# Side chains at a nanobody interface with Helicobacter dihydroneopterin aldolase

The target was a dihydroneopterin aldolase/epimerase domain-containing protein from Helicobacter, and the binder was a 125-residue nanobody.

Target sequence: MKTKQGVHIHNLVFEAILGILEFERLKPQKISVNLDLFYTQLPNKVYLDYMEIQELIQKMMQENQYLLIEDALKDLSHALKTRYKEITELYLKISKLEISPNSQVGASVKIRYESNL

Starting nanobody: QVQLQESGGGLVQPGGSLRLSCAASGLTSPLYVIGWFRQAPGKEREFVAMILWGFDIIDYADSVKGRFTISRDNGKNTVYLQMDSLKPEDTAVYYCAAANRPLTSAYRPEAYNSWGQGTQVTVSS

Folding the sequences together gives this model.
């Protein structure tokens, strides 16, 4: 029996270099990452490891020093799908927590992967 | 700083197998990508396979899926390319390369800033 399972990582907060503004290139800022993904679990296959997924996200965000949030979204979603072919859909949001005194701003992607060849 | 050395090339008949090795030094992050590329005479360097070192994220060119297997040996800092069911079209100089850049760019040779010297693979009857 195949089942559809979810992995949810919410409010993953850490500092990273992110953004195109000169001060953003010089100093890390607080960001949050929110991930919801779903995958098909096949018989006798292990569940996806949400601690591994969290580690991957944080490491990539902290080391790659992305310019655009959209670049980070593209890179992270590609890495997750490449590592876990079972993923059928994901939602990923990255927010800058400190860039504006009155708001938190960010971008997201929602991807539904085709069952393809 | 990253140094790469390929070995294991040679002459093999169609249907045969070879295992290439890429000895790596200076990998300081689990986010290094080690890629295999190949260049046939008169052609551009093309993507074959890649592995994200610390997270075992592996991908292949469509032309080699199911025939080639990339792996690593943590104890030796070595990446392997096991090539099975070899065809004459696989004849090329094979290079390993390293990048510390976004994974989405790792399919293009321009993203890689460290390259090995290459090893010749010839598949001929």
């Amino acid at each position: 029996m195949k089942t559809k399972q979810g992995v949810h990582i919410h409010n993953l907060v850490f500092e990273a270099i992110l953004g195109i503004l000169e001060f953003e290139r010089l100093k890390p800022q607080k960001i949050s990452v929110n991930l919801d993904l779903f995958y098909t679990q096949l018989p006798n296959k292990v569940y996806l490891d949400y601690m591994e997924i969290q580690e991957l996200i944080q490491k990539m965000m902290q080391e790659n020093q992305y310019l655009l949030i959209e670049d980070a979204l593209k890179d992270l979603s590609h890495a997750l799908k490449t590592r876990y072919k079972e993923i059928t859909e994901l939602y990923l949001k990255i927010s800058k927590l400190e860039i504006s005194p009155n708001s938190q701003v960010g971008a997201s992607v929602k991807i539904r992967y085709e069952s393809n060849l | 700083q990253v140094q790469l050395q390929e070995s294991g090339g040679g002459l093999v008949q169609p249907g045969g197998s070879l295992r290439l090795s890429c000895a790596a030094s200076g990998l300081t992050s689990p986010l290094y990508v080690i890629g295999w590329f190949r260049q046939a005479p008169g052609k551009e360097r093309e993507f074959v396979a890649m592995i994200l070192w610390g997270f075992d994220i592996i991908d292949y060119a469509d032309s080699v899926k199911g025939r080639f297997t990339i792996s690593r040996d943590n104890g030796k800092n070595t990446v392997y390319l096991q090539m099975d069911s070899l065809k004459p079209e696989d004849t090329a100089v094979y290079y390993c390369a390293a990048a510390n850049r976004p994974l989405t760019s790792a399919y293009r040779p321009e993203a890689y800033n460290s390259w090995g010297q290459g090893t010749q693979v010839t598949v001929s009857s």

The site was mostly helical, spanning target residues E52 to N64 and K74 to R83, with Y66 and K85 in loops. The nanobody's CDR1 met the first stretch, its CDR3 lay mainly against the second, and its CDR2 bridged the two. Numbering runs sequentially along each chain, without an antibody scheme.

All structures and binding outcomes here were computed, and none was measured. Each design added substitutions to the incumbent, the best nanobody so far, and was compared with it.

## Design 1: L103M + T104E

In CDR3, L103 rested on target H78 and A79, and T104 on K74, D75 and H78. Both made backbone hydrogen bonds to D75. Predicted affinity fell sharply with methionine and glutamate, and no reliable pose emerged. A negative charge beside target D75 may have been unfavorable, although methionine could share the blame.

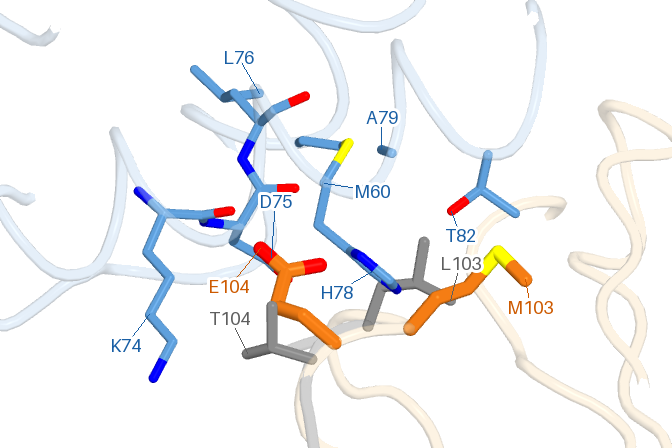
L103M + T104E laid onto the earlier pose near target K74, D75, H78 and A79, with old side chains gray, new ones orange and target residues blue. In every panel, a dashed line is a polar contact in that particular model; the discussion ignores those that don't recur across predictions.

## Design 2: L52F + R101Y

Both positions were peripheral: L52 in CDR2 grazed target L56, and R101 in CDR3 grazed N64. The doubly aromatic variant was a much poorer predicted binder and could not be placed with confidence. Such faint original contacts did not explain the loss.

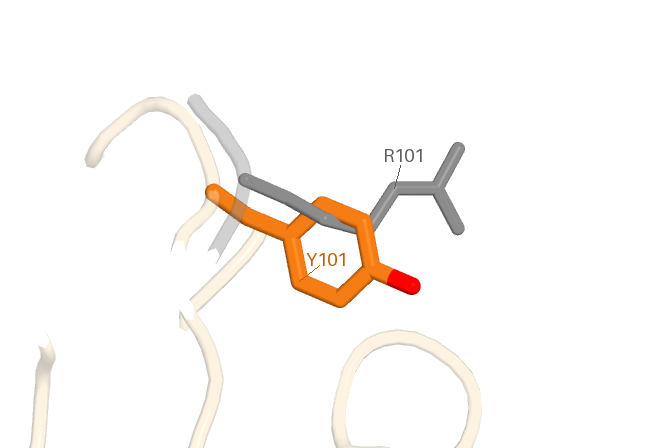
R101Y, with no target residue near enough to be drawn.

## Design 3: A99S + L103I

A99, in CDR3, had no stable contact with the target, while L103 lay against target H78 and A79. This design came out ahead in the prediction and became the incumbent.

S99 made no stable contact either. I103 kept the backbone bond to D75 but lost the packing, and neighboring T104 gained another hydrogen bond to D75. Isoleucine branches close to the backbone and may have steadied the loop, but neither substitution could be credited alone.

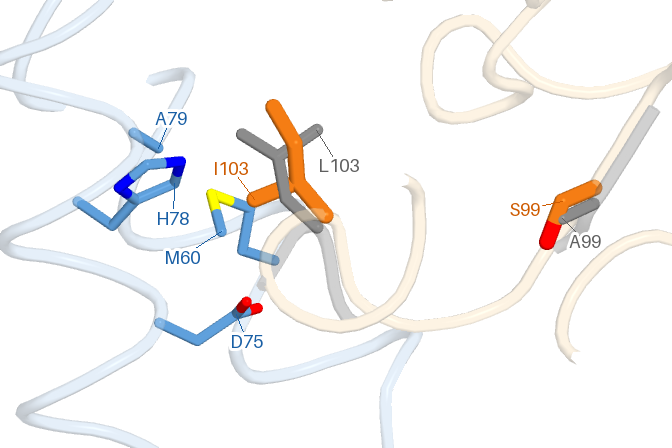
A99S + L103I, with target M60, D75, H78 and A79.

## Design 4: P102I + I103W

The incumbent's P102 touched target N64, and I103 bonded to D75 through its backbone. With isoleucine and tryptophan, computed binding dropped steeply.

Yet I102 reached target Y66 and D75, while W103 kept the backbone bond, hydrogen-bonded to H78 and packed against H78, A79 and T82. Extra contacts need not mean a better fit: losing proline's rigidity or accommodating the large indole may have cost more than they offered.

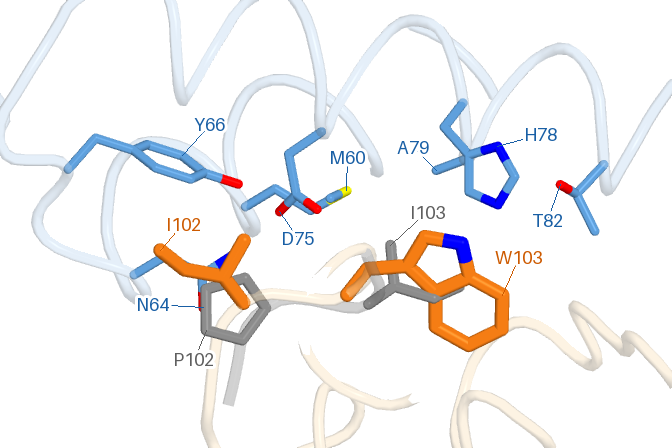
P102I + I103W among target N64, Y66, D75, H78, A79 and T82.

## Design 5: T104S + Y107D

T104 hydrogen-bonded to target D75 and lay against K74, D75 and H78. Y107, also in CDR3, both packed and hydrogen-bonded with H78. The variant was far less likely to bind, by the model.

S104 preserved the bonds to D75 but lost K74, and I103 picked up A79. D107 had no lasting target contact, making the missing tyrosine a plausible cause, though not an isolated one.

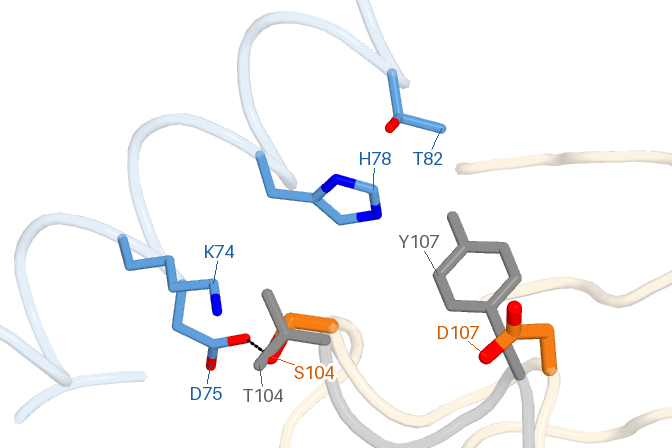
T104S + Y107D beside target K74, D75, H78 and T82.

## Design 6: L52F

The nanobody's L52, which only brushed target L56, was now changed alone. Predicted affinity rose, and F52 joined S99 and I103 in the incumbent.

The ring made no consistent target contact. Elsewhere, I103 gained packing on H78 and A79, F55 lost a backbone bond to R83, and I57 left A79. The benefit was probably indirect, through the seating of the loops. In hindsight, R101Y became the likelier culprit in design 2, although the background differed.

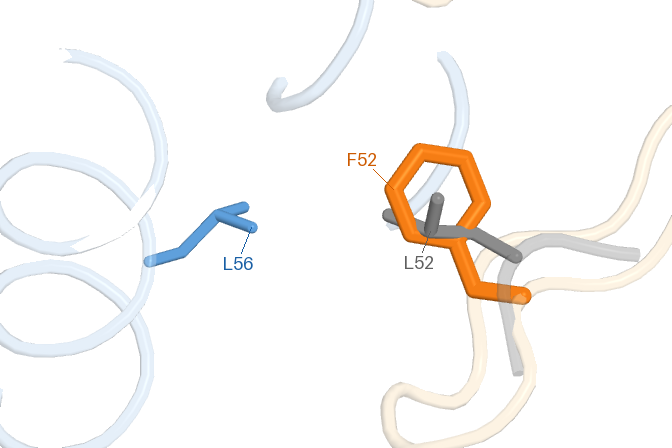
L52F next to target L56.

## Design 7: I103L + T104S

I103 now packed against target H78 and A79, and T104 against D75 and H78, with both hydrogen-bonded to D75. Restoring leucine and introducing serine left the design far behind in the prediction, without a dependable pose. Each had been compatible with a pose before, but together they removed beta-branching from adjacent positions, perhaps loosening CDR3.

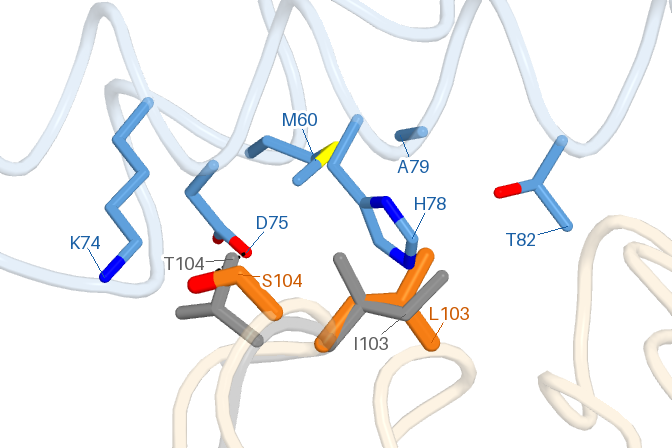
I103L + T104S near target K74, D75, H78 and A79.

## Design 8: Y107W

Tryptophan replaced the tyrosine that packed and hydrogen-bonded with target H78. Computed binding went down heavily, and the model settled on no clear pose. Aromatic character alone was apparently insufficient, since indole is wider and lacks tyrosine's terminal hydroxyl.

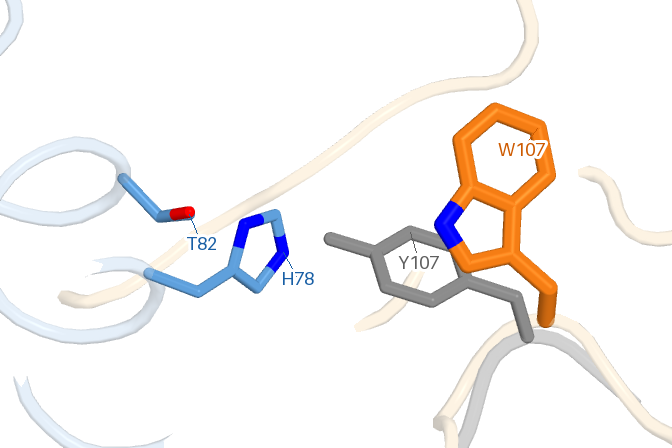
Y107W overlaid on the earlier pose, beside target H78 and T82.

## Design 9: I58L + P102L

I58 in CDR2 made a backbone hydrogen bond to target K85, and P102 contacted N64 and Y66. Two leucines gave a much poorer predicted binder.

L58 lost that bond and merely skimmed T82 and K85. L102 packed against Y66 and D75, and I103 also touched D75, while T104 lost its packing and a hydrogen bond there. Both edits may have disturbed backbone geometry.

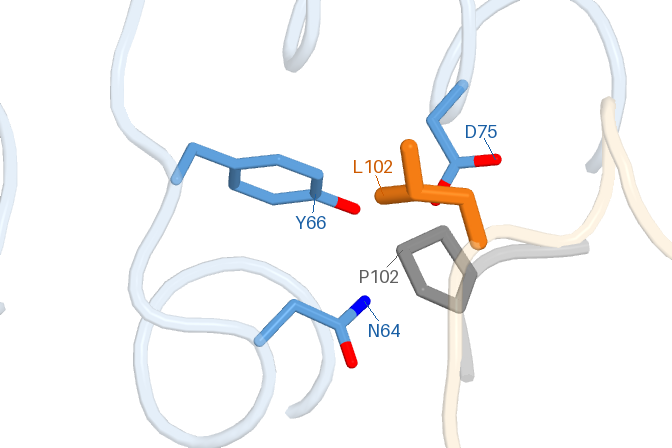
P102L with target N64, Y66 and D75.

## Design 10: L31Y

In CDR1, L31 nestled against target K59, M60 and E63. Tyrosine sent predicted affinity far down and left the pose uncertain. Leucine probably suits methionine and the aliphatic stems of lysine and glutamate, where a longer, rigid ring may not fit.

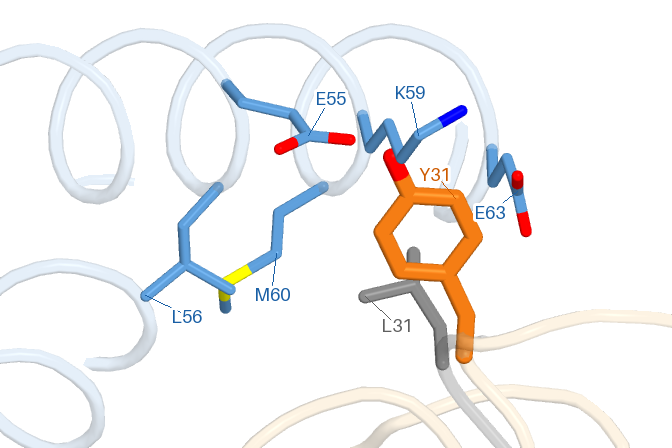
L31Y superposed on the earlier pose, near target L56, K59, M60 and E63.

## Design 11: I103Y

This substitution put tyrosine where isoleucine contacted target H78 and A79 and bonded through its backbone to D75. By the model, binding became much less likely, with no trustworthy pose. Together with the tryptophan variant, this suggested that bulky rings sit poorly against this part of the helix.

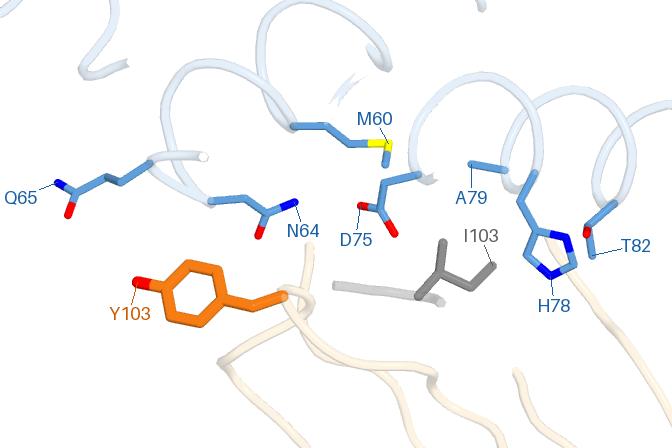
I103Y laid onto the earlier pose, among target M60, D75, H78 and A79.

## Design 12: Y107R

The tyrosine paired with target H78 was exchanged for arginine. The design fell well behind in the prediction, and its placement was unresolved. Arginine can donate hydrogen bonds, but its flexible, charged side chain presumably could not reproduce the fit of a phenol ring against histidine.

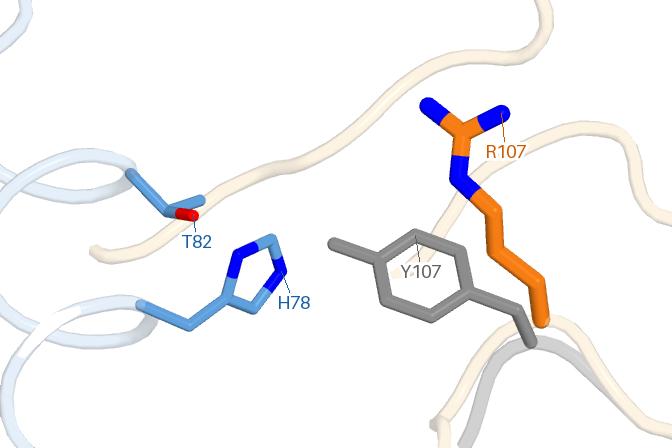
Y107R on the earlier pose, with target H78 and T82.

## Design 13: S29N + I103G

S29 in CDR1 hydrogen-bonded to target E63, and I103 covered H78 and A79. Computed binding declined greatly, and no convincing complex formed. Glycine removes the packing side chain and frees the backbone, while asparagine changes the reach of a polar group. Either could have mattered.

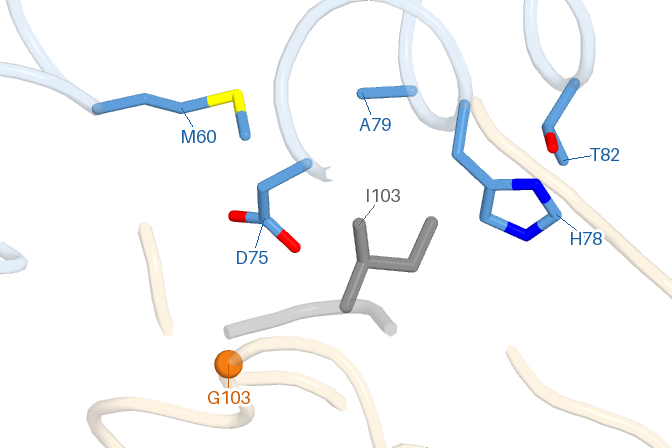
I103G overlaid on the earlier pose, near target D75, H78 and A79.

## Design 14: F55E + Y107L

The nanobody's F55, in CDR2, spread across target E52, E55, L56 and K59, while Y107 engaged H78. Replacing both rings produced a far poorer predicted binder with no secure pose. The new glutamate would face acidic target residues, and leucine could not supply tyrosine's hydrogen bond, so both were suspect.

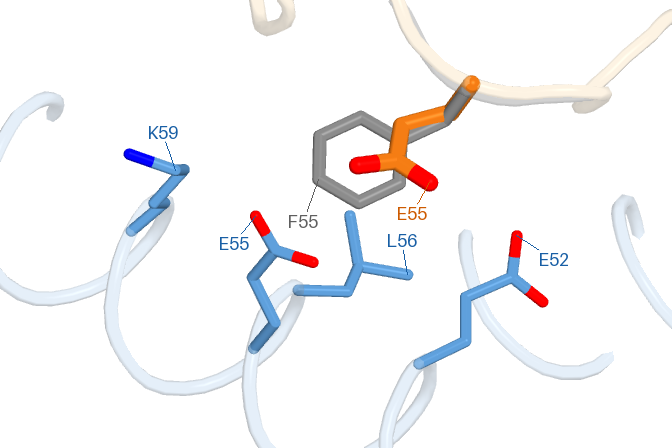
The nanobody's F55E laid onto the earlier pose, against target E52, E55, L56 and K59.

## Design 15: I57V + T104V

I57 in CDR2 touched target L56, T82 and R83. T104 packed on D75 and H78 and hydrogen-bonded to D75. With valine at both positions, computed binding went up, and this design became the incumbent.

V57 retained T82 and R83 but gave up L56, which the nanobody's F52 now contacted. V104 kept the backbone bond to D75 and packed against K74, D75 and H78. Valine has threonine's shape without its hydroxyl, so branched shape may matter more here than the extra hydrogen bond. The two contributions were not separated.

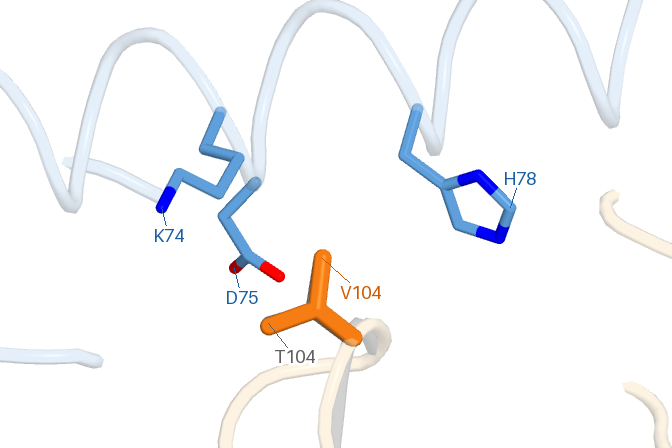
T104V against target K74, D75 and H78.

## Design 16: I58L + Y107P

I58 supplied the backbone bond to target K85, and Y107 the ring against H78. Predicted affinity fell a long way, leaving no credible pose. Leucine at 58 had already accompanied loss of the K85 bond, and proline would remove the phenol and might bend CDR3.

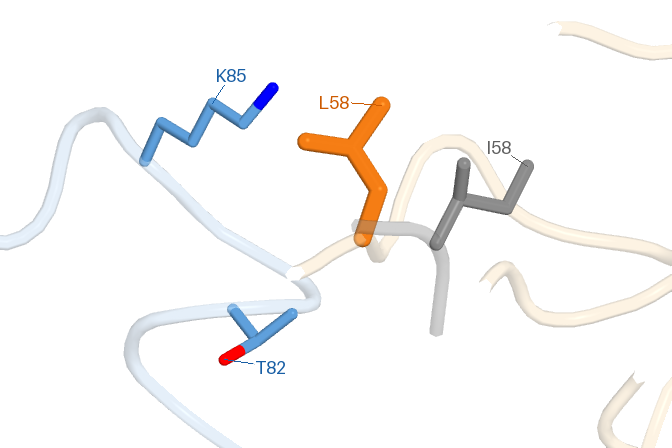
I58L beside target T82 and K85.

## Design 17: L31N + P102R

L31 lay against target K59, M60 and E63, and P102 against Y66. This pair made binding far less likely in the model, which found no reliable arrangement. Both substitutions put polar groups at nonpolar contacts, and arginine may also have loosened the loop.

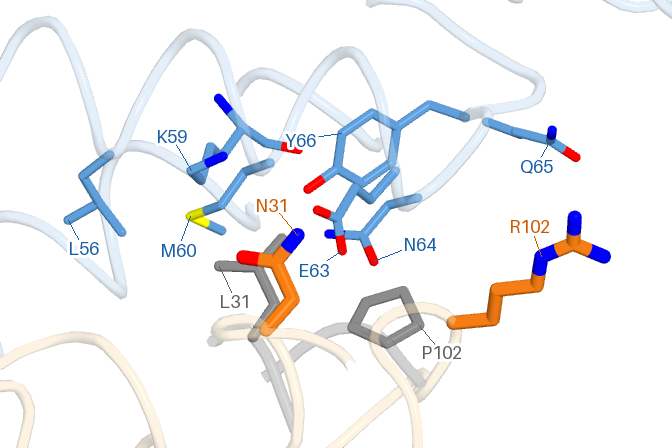
L31N + P102R superposed on the earlier pose, near target K59, M60, E63 and Y66.

## Design 18: D56W + I103H

The nanobody's D56, in CDR2, rested against target R83, while I103 packed on H78 and A79. The variant came out far behind in the prediction and lacked a well-defined pose. Tryptophan removed a negative charge beside arginine, and histidine placed another ring at 103; either may have hurt.

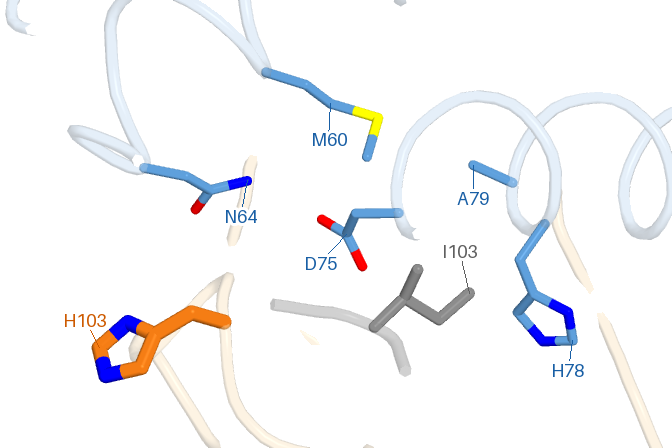
I103H on the earlier pose, near target D75, H78 and A79.

## What the predictions favor

The best nanobody was design 15, carrying L52F + I57V + A99S + L103I + T104V. It was a far better predicted binder than the start and had a confidently modelled interface.

Final nanobody: QVQLQESGGGLVQPGGSLRLSCAASGLTSPLYVIGWFRQAPGKEREFVAMIFWGFDVIDYADSVKGRFTISRDNGKNTVYLQMDSLKPEDTAVYYCAASNRPIVSAYRPEAYNSWGQGTQVTVSS

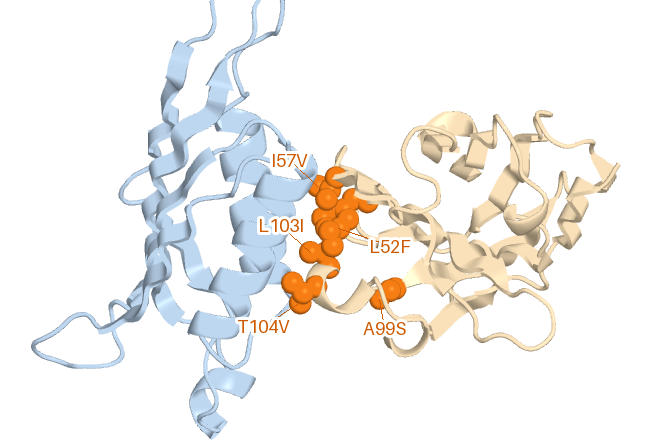
The final complex, with the target pale blue, the nanobody pale orange and side chains that differ from the start as orange spheres.

Against target K74, D75, H78 and A79, the predictions favor compact, beta-branched I103 and V104, whose backbones bond to D75. They also favor Y107, which offers H78 both a ring and a hydrogen bond, and rigid P102 against Y66.

On the other helical stretch, the preferred design used S29 to hydrogen-bond with target E63, P30 against K59, and aliphatic L31 against K59, M60 and E63. Aromatic F52 and F55 shared target L56. The rest of CDR2 placed acidic D56 by R83, small hydrophobic V57 on T82 and R83, the I58 backbone at K85, and D59 against T82.

The clearest things to avoid, each predicted to weaken binding on its own, are tyrosine at nanobody position 31 or 103 and tryptophan or arginine at 107. Evidence from paired substitutions also argues, less firmly, against replacing P102 or I58, putting glycine or other rings at 103, and placing glutamate at 55 or 104 near the target's acids. Overall, the predictions favor modest changes in shape that preserve the backbone hydrogen bonds to target D75 and K85.